Designing a Minibinder Against Fibroblast Growth Factor

How does a small helical protein grip a surface of strands and loops where greasy, polar and charged side chains lie side by side? Covering a greasy patch pays, but any polar group buried along the way gives up water and needs something in return. Our target is a mammalian fibroblast growth factor, and our binder has 64 residues. Every structure and every effect on binding described here is a computer prediction, with nothing measured.

The target: GGDGGAFPPGHFKDPKRLYCKNGGFFLRIHPDGRVDGVREKSDPHVKLQLQAEERGVVSIKGVCANRYLAMKEDGRLLASKCVTDECFFFERLESNNYNTYRSRKYSSWYVALKRTGQYKLGSKTGPGQKAILFLPMSAKS

The starting binder: MSDEVIEYLARNAAARLKKMMKEPPTPEQERQLIEEIKRALAADPDAPSPKLKARAYRKVIEGQ

Predicted structure:
């Protein structure tokens, strides 16, 4: 996150947990870059920083892992140490008050978790699935 | 759906409803709006936000 400019977004003040409707898992970014979900909200790797790149577009960084969520060209989710064009997602508020996070680079594919807690391959995602529905809940406690 | 998730969704829906009202709700009315939305979400976790807000408004503000 952060740049050397004045007033980057307040990422230290308002970390988030991304709660997935499908199974109640929090999105988790491991120190080695693996991405999955866990139901335990006290897990240190569910603390995320959503940082606005522009209106409606965010990056998603694991606070502990210091890695950015990325969607790869084959639909894999992993977290990268470096920000690339694969690290940006359209953040949209849906009519049911959940958010979706759609890859900006691979714009038919969404961040998603299966009911097993594993991530769902982007090529298998689409509108209307519970797997793509997330709540950006406060992680300050 | 956990109580924390229900609380989160209900507070967000109530905040949006509050912004739409000609006269702001009293603190007690606001609390009652949140509680009615929480009750509705517990009964139907997939309920759309407009339905939740309309139901809560009728019960708390209009006295139905």
């Amino acid at each position: 996150g952060g740049d050397g400019g004045a007033f980057p977004p307040g990422h230290f003040k308002d970390p988030k947990r991304l709660y997935c409707k499908n199974g109640g898992f929090f999105l988790r970014i491991h120190p080695d870059g693996r991405v999955d979900g866990v139901r335990e909200k006290s897990d240190p790797h569910v603390k995320l920083q959503l940082q606005a790149e522009e209106r409606g577009v965010v990056s998603i960084k694991g606070v502990c892992a210091n890695r950015y969520l990325a969607m790869k060209e084959d639909g894999r989710l992993l977290a990268s140490k470096c920000v690339t064009d694969e690290c940006f997602f359209f953040e949209r508020l849906e009519s049911n008050n959940y958010n979706t996070y759609r890859s900006r680079k691979y714009s038919s594919w969404y961040v998603a978790l299966k009911r097993t807690g594993q991530y769902k391959l982007g090529s298998k995602t689409g509108p209307g699935q519970k797997a793509i529905l997330f709540l950006p809940m406060s992680a300050k406690s | 759906m956990s109580d924390e998730v229900i609380e989160y969704l209900a507070r967000n829906a109530a905040a949006r409803l509050k912004k739409m009202m000609k006269e702001p709700p009293t603190p007690e009315q606001e609390r009652q709006l949140i509680e009615e939305i929480k009750r509705a979400l517990a009964a139907d976790p997939d309920a759309p936000s407009p339905k939740l807000k309309a139901r809560a408004y009728r019960k708390v503000i209009e006295g139905q």

A letter joined to a number, such as L135, always denotes a target residue, while "position" always refers to the binder. Each design is compared with the best so far, the parent sequence.

Q: In the first helix, E at position 4 forms salt bridges with R17 and K41 and touches M137, while R at position 16 rests on L93 and hydrogen-bonds to N97. What follows from E to K at position 4 and R to K at position 16?

A: The design is far inferior by the score, and no reliable pose emerges. Repulsion from R17 and K41 plausibly contributes.

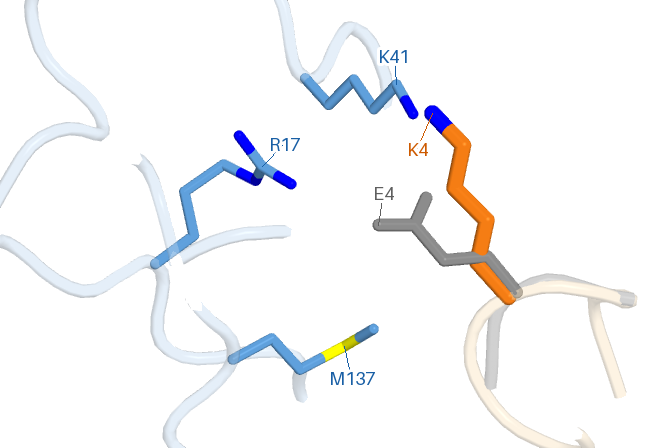
E to K at position 4, overlaid on the parent's pose, with the old side chain gray, the new orange, and target R17, K41 and M137 blue. In every panel, a dashed line is a polar contact in that particular model; the text follows the consensus of the predictions, so the two can differ.

Q: Take V to D at position 5, L to A at 9, P to A at 48 and P to L at 50. The valine touches Y19 and M137, and the leucine Y98 and L135. Loop position 48 has no steady partner, and position 50, in the third helix, grazes S95. What happens?

A: By the score it is far inferior, with no trustworthy placement. Losing greasy contacts may be responsible.

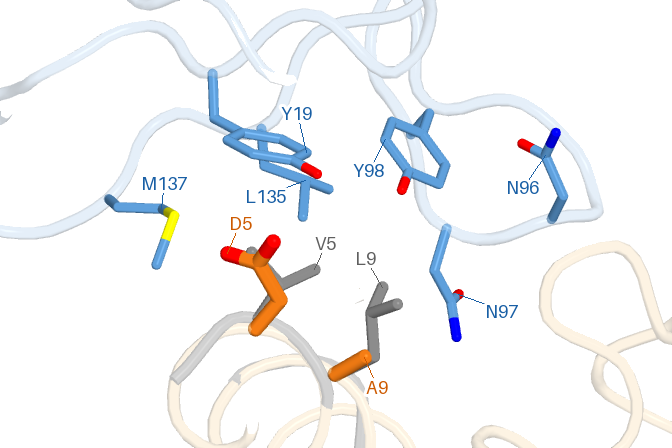
V to D at position 5 and L to A at 9, overlaid near Y19, Y98, L135 and M137.

Q: What about E to K at position 4 alone, changing the partner of R17, K41 and M137?

A: This is inferior by the score, and its pose is uncertain. The charge reversal is costly by itself, probably because lysine faces positive neighbors.

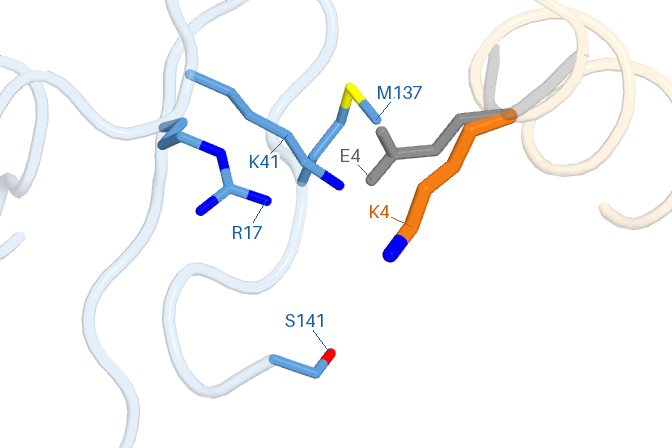
E to K at position 4, beside R17, K41 and M137.

Q: Suppose we make L to H at position 9, which lies against Y98 and L135, and P to E at loop position 45, which brushes K21?

A: The result is inferior by the score. Without a dependable pose, contacts cannot tell us which replacement matters.

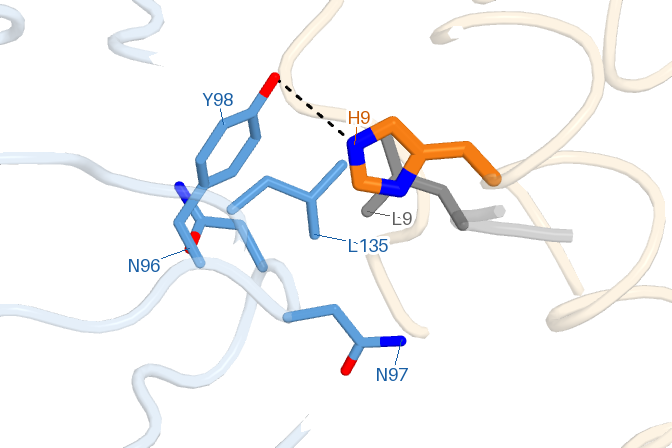
L to H at position 9, near N97, Y98 and L135.

Q: How about V to T at position 5, against Y19 and M137, with L to I at position 9, against Y98 and L135?

A: The two designs are comparable by the score, and the parent sequence stays. Threonine meets L135, isoleucine meets N97 and L135, and position 49 loses its hydrogen bond to N97. Similar sizes may explain the tolerance.

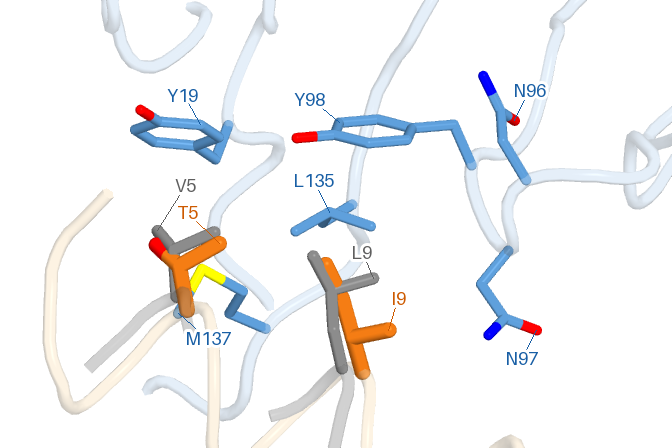
V to T at position 5 and L to I at 9, near Y19, N97, Y98 and L135.

Q: Consider E to L at position 4, A to R at 13, P to Q at 45 and S to E at 49. The glutamate pairs with R17 and K41, the alanine grazes N97, the proline grazes K21, and the serine hydrogen-bonds to N97. Your guess?

A: It is inferior by the score and cannot be placed reliably. Leucine cannot form salt bridges, which is one possible cause.

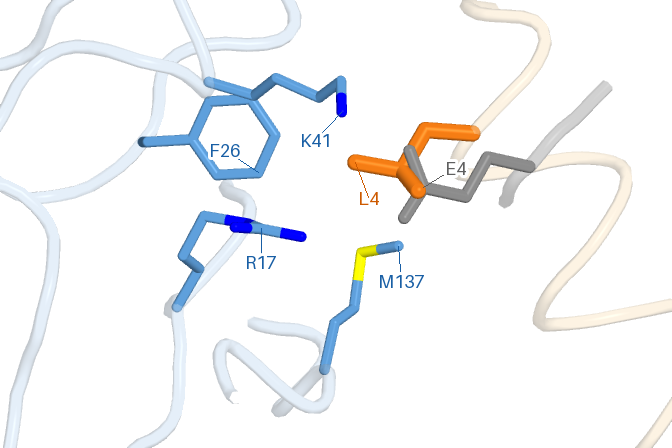
E to L at position 4, near R17, K41 and M137.

Q: Y at position 8 lies on L135, P136 and M137 and hydrogen-bonds to the P136 backbone, while P at position 50 skims S95. What comes of Y to A at position 8 with P to E at 50?

A: The design is far superior by the score and becomes the parent sequence. Alanine still touches L135 and M137, and the glutamate has no steady partner. N at position 12 now meets L93 and N97, bonding to the latter's backbone, although position 16 loses its bond to N97 and position 46 its salt bridge with K21. Perhaps removing the ring lets the helix settle closer, but neither replacement is tested alone.

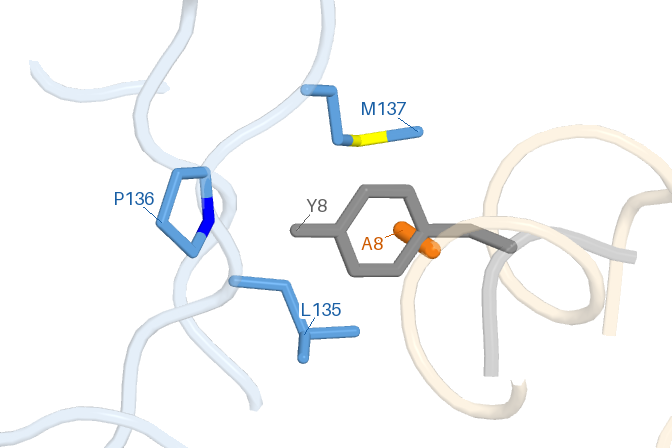
Y to A at position 8, beside L135, P136 and M137.

Q: In the third helix, S at position 49 hydrogen-bonds to N97 and the S95 backbone. What does S to A at position 49 do?

A: It is superior by the score and is carried forward. Alanine rests on N96, and K at position 53 gains contact with N97. The hydroxyl's bonds may not have repaid the cost of shedding water.

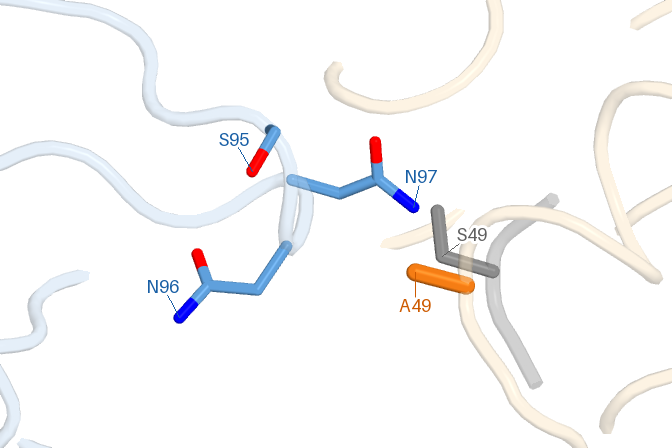
S to A at position 49, near S95, N96 and N97.

Q: Now take E to D at position 4, L to N at 9, R to V at 16 and K to S at 19. The glutamate pairs with K41, and the leucine touches N97, Y98 and L135. The arginine spans L93 to S95, bonding to the L93 backbone, and the lysine grazes L93. How does this fare?

A: It is far inferior by the score. Aspartate keeps the salt bridge, asparagine loses Y98, valine touches F7 and L93, and serine reaches P8. Reduced coverage of Y98, E94 and S95 may outweigh the new contacts.

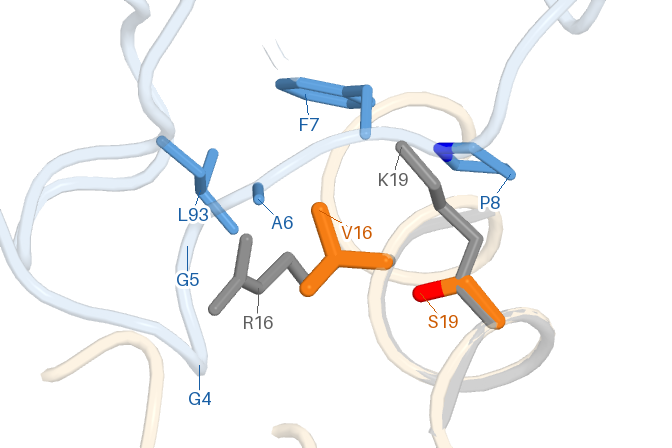
R to V at position 16 and K to S at 19, overlaid near F7, P8 and L93.

Q: N at position 12 touches L93, N97 and L135, bonding to N99 and the N97 backbone, and A at 13 touches N97. With positions 4 and 9 in those same parent contacts, what of E to D at position 4, L to V at 9, N to S at 12 and A to F at 13?

A: Far inferior by the score, this design has no convincing pose. Serine may be too short for asparagine's bonds, and phenylalanine may crowd N97.

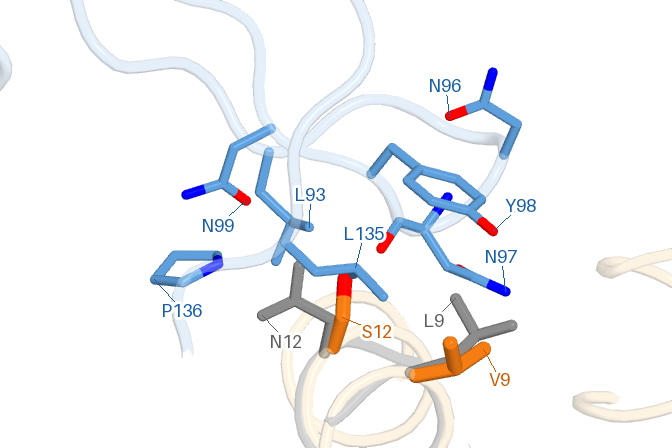
N to S at position 12 and L to V at 9, overlaid near N97, Y98, N99 and L135.

Q: Try A to G at position 8, R to A at 16, E to Q at 50 and K to R at 53. The alanine touches L135 and M137, the arginine spans L93 to S95, the glutamate skims S95, and the lysine bonds to N97 and the S95 backbone. What results?

A: By the score, it is far inferior. Glycine only grazes L135, alanine retains just L93, glutamine has no steady partner, and arginine brushes L93. Position 49 gains contacts, but thinner packing along the first helix probably costs more.

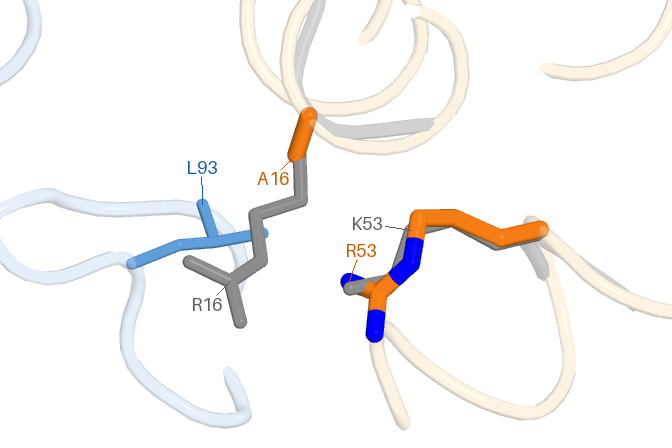
R to A at position 16 and K to R at 53, overlaid beside L93.

Q: What about A to G at position 8, N to H at 12, A to L at 15 and A to H at 49? Position 8 rests on L135 and M137, 12 bonds to N97 and N99, 15 grazes L93, and 49 touches N96.

A: The design is far inferior by the score, and the binder shifts. Glycine and leucine make little contact. Histidine 12 keeps the N99 bond but loses N97, while histidine 49 meets L93, S95 and N97. The shift may be costly, since position 16 also loses its bond to L93.

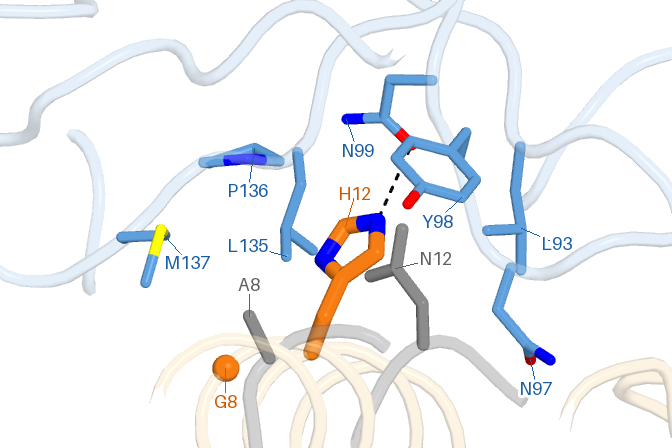
N to H at position 12 and A to G at 8, near N97, N99, L135 and M137.

Q: Position 9 covers N97, Y98 and L135, 16 spans L93 to S95, 19 brushes L93, and 53 bonds to S95 and N97. What follows from L to Q at position 9, R to H at 16, K to E at 19 and K to P at 53?

A: This one is far inferior by the score. In a shifted pose, glutamine bonds to the N96 backbone and histidine to N99, while glutamate and proline lack steady partners. Proline may also disrupt the third helix.

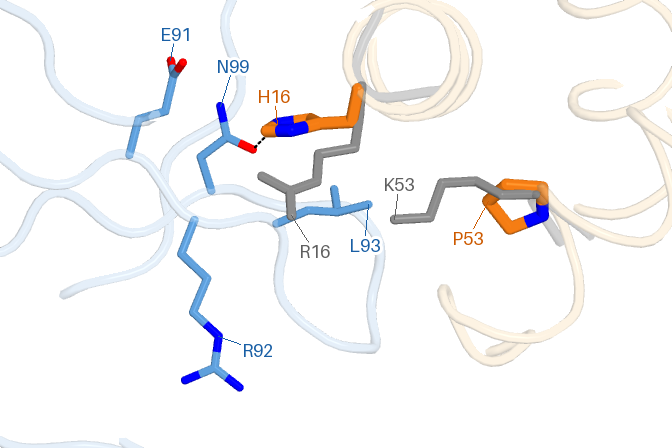
R to H at position 16 and K to P at 53, overlaid near E91, L93 and N99.

Q: Consider V to F at position 5, L to H at 9, A to H at 15 and R to H at 16. The valine touches Y19, the leucine covers N97, Y98 and L135, the alanine grazes L93, and the arginine spans L93 to S95. Which way does it go?

A: It is superior by the score, and all four replacements enter the parent sequence. The pose moves, and phenylalanine covers Y19, L135 and M137. Histidine at position 9 keeps leucine's partners and bonds to the N97 backbone. Position 15 touches G10 and F12 and bonds to E91, while 16 lies along E91 to L93 and bonds to N99. Position 19 gains a salt bridge with E91, though 12 loses its bond to N97. Rings that both pack and hydrogen-bond seem to suit this mixed surface, but histidines at 9 and 16 also appear in inferior designs, so context probably matters.

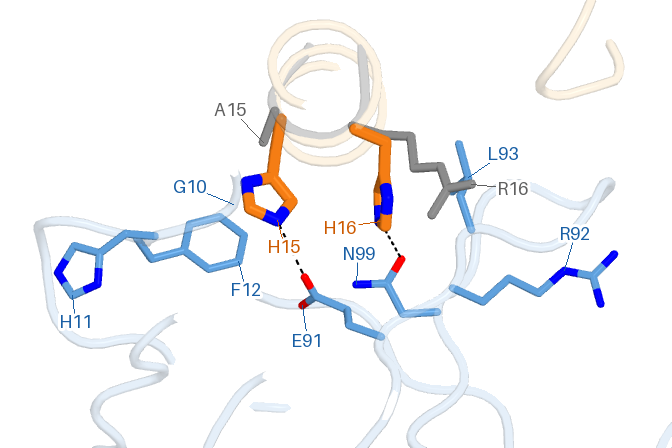
R to H at position 16 and A to H at 15, overlaid near G10, F12, E91 and N99.

Q: Position 4 now pairs with R17 and K41, 5 covers Y19, L135 and M137, 19 engages G10, R55 and E91, and 49 nestles against L93, S95 and N97. What of E to Q at position 4, F to L at 5, K to E at 19 and A to L at 49?

A: The outcome is far inferior by the score, with no reliable pose. Lost salt bridges at position 4 and a negative charge facing E91 are plausible causes.

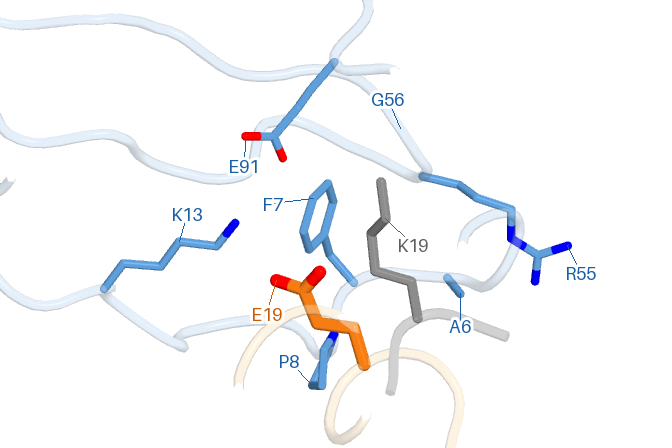
K to E at position 19, near R55, G56 and E91.

Q: And K to L at position 19, the salt-bridge partner of E91, with K to M at position 53, which rests on L93?

A: It is about level by the score, so the parent sequence stays. Leucine lies against R55 and keeps its own backbone's bond to that residue, and methionine still touches L93. The E91 salt bridge appears dispensable here.

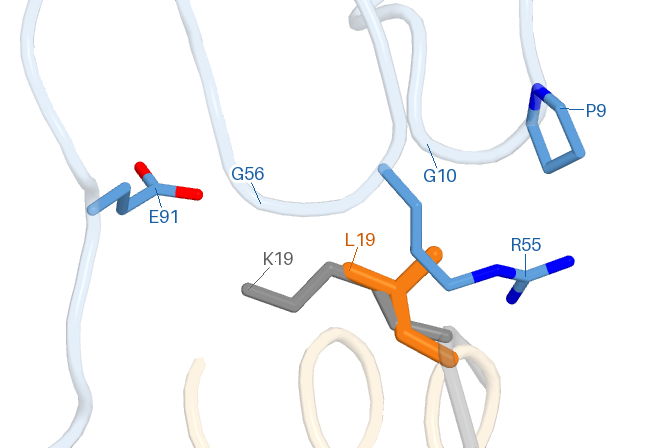
K to L at position 19, near G10, R55 and E91.

Q: What happens with A to M at position 8, against L135 and M137, and A to H at position 49, against L93, S95 and N97?

A: By the score, the design is far inferior. Methionine keeps the same partners, but histidine loses N97 and a backbone bond with S95, and position 4 loses K41. Added bulk may push the surfaces apart.

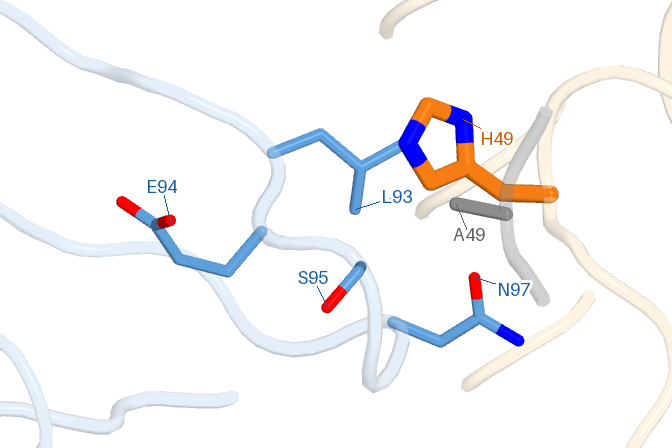
A to H at position 49, near L93, S95 and N97.

Q: Take F to L at position 5, K to Y at 19, A to G at 47 and L to F at 52. Position 5 covers Y19, L135 and M137, 19 pairs with E91, the loop backbone at 47 bonds to N97, and 52 grazes N97. What do you expect?

A: It is inferior by the score. Leucine misses L135, tyrosine lies on P9 and G10 without engaging E91, glycine keeps its bond, and phenylalanine meets N97. Reduced greasy coverage at position 5 may contribute.

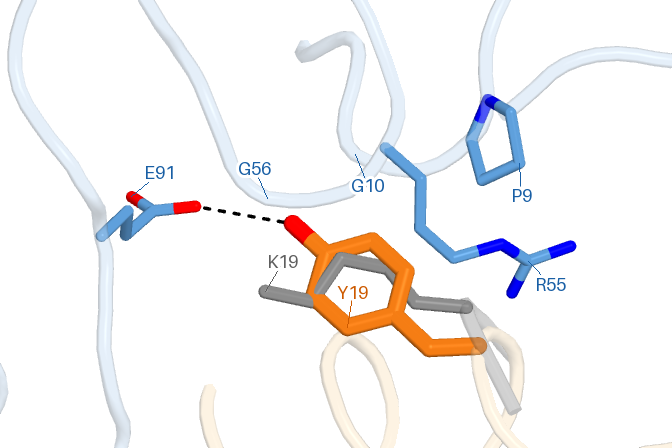
K to Y at position 19, near P9, G10, R55 and E91.

Q: Position 4 pairs with R17 and K41, 41 in the second helix brushes N97, 47 bonds to N97 through its backbone, and 48 skims S95. What comes of E to N at position 4, L to A at 41, A to P at 47 and P to S at 48?

A: This design is far inferior by the score. Asparagine only grazes M137, alanine has no steady partner, and proline and serine brush S95. The lost salt bridges likely matter, as may proline's lack of a backbone NH.

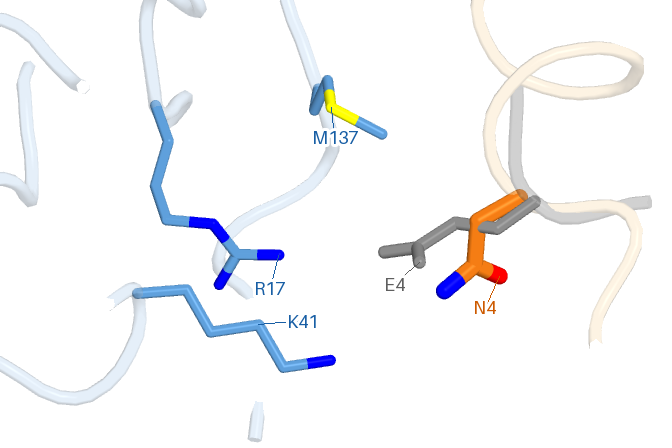
E to N at position 4, beside R17, K41 and M137.

The best design overall is far superior to the start by the score, and its interface is confidently predicted. It carries F at position 5, A at 8 and 49, H at 9, 15 and 16, and E at 50.

Its sequence: MSDEFIEAHARNAAHHLKKMMKEPPTPEQERQLIEEIKRALAADPDAPAEKLKARAYRKVIEGQ

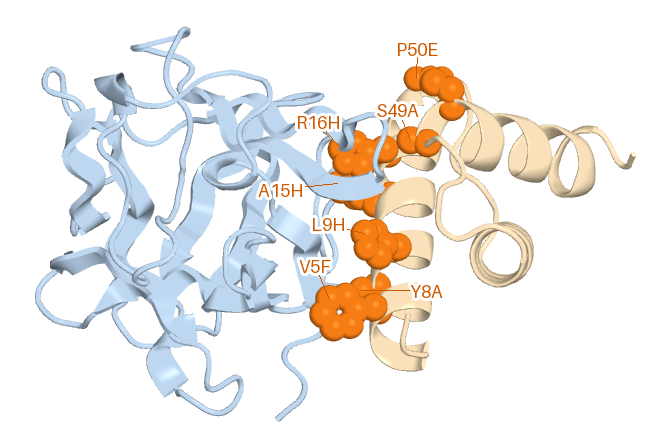
The whole final complex, target pale blue and binder pale orange, with side chains that differ from the start as orange spheres.

What, then, does this target want? The predictions favor a first helix with glutamate at position 4 facing R17 and K41, an aromatic ring at 5 over Y19, L135 and M137, and alanine at 8. Farther along, they favor side chains that both pack and hydrogen-bond: asparagine at 12 and histidines at 9, 15 and 16, serving N97, N99 and E91. In the third helix they favor alanine at 49, while positions 19 and 53 tolerate leucine and methionine.

They disfavor a positive charge at position 4. Less certainly, since these replacements come in groups, they also disfavor a neutral residue there, glycine at 8, bulk at 8 or 49, glutamate at 19, and proline at 47 or 53.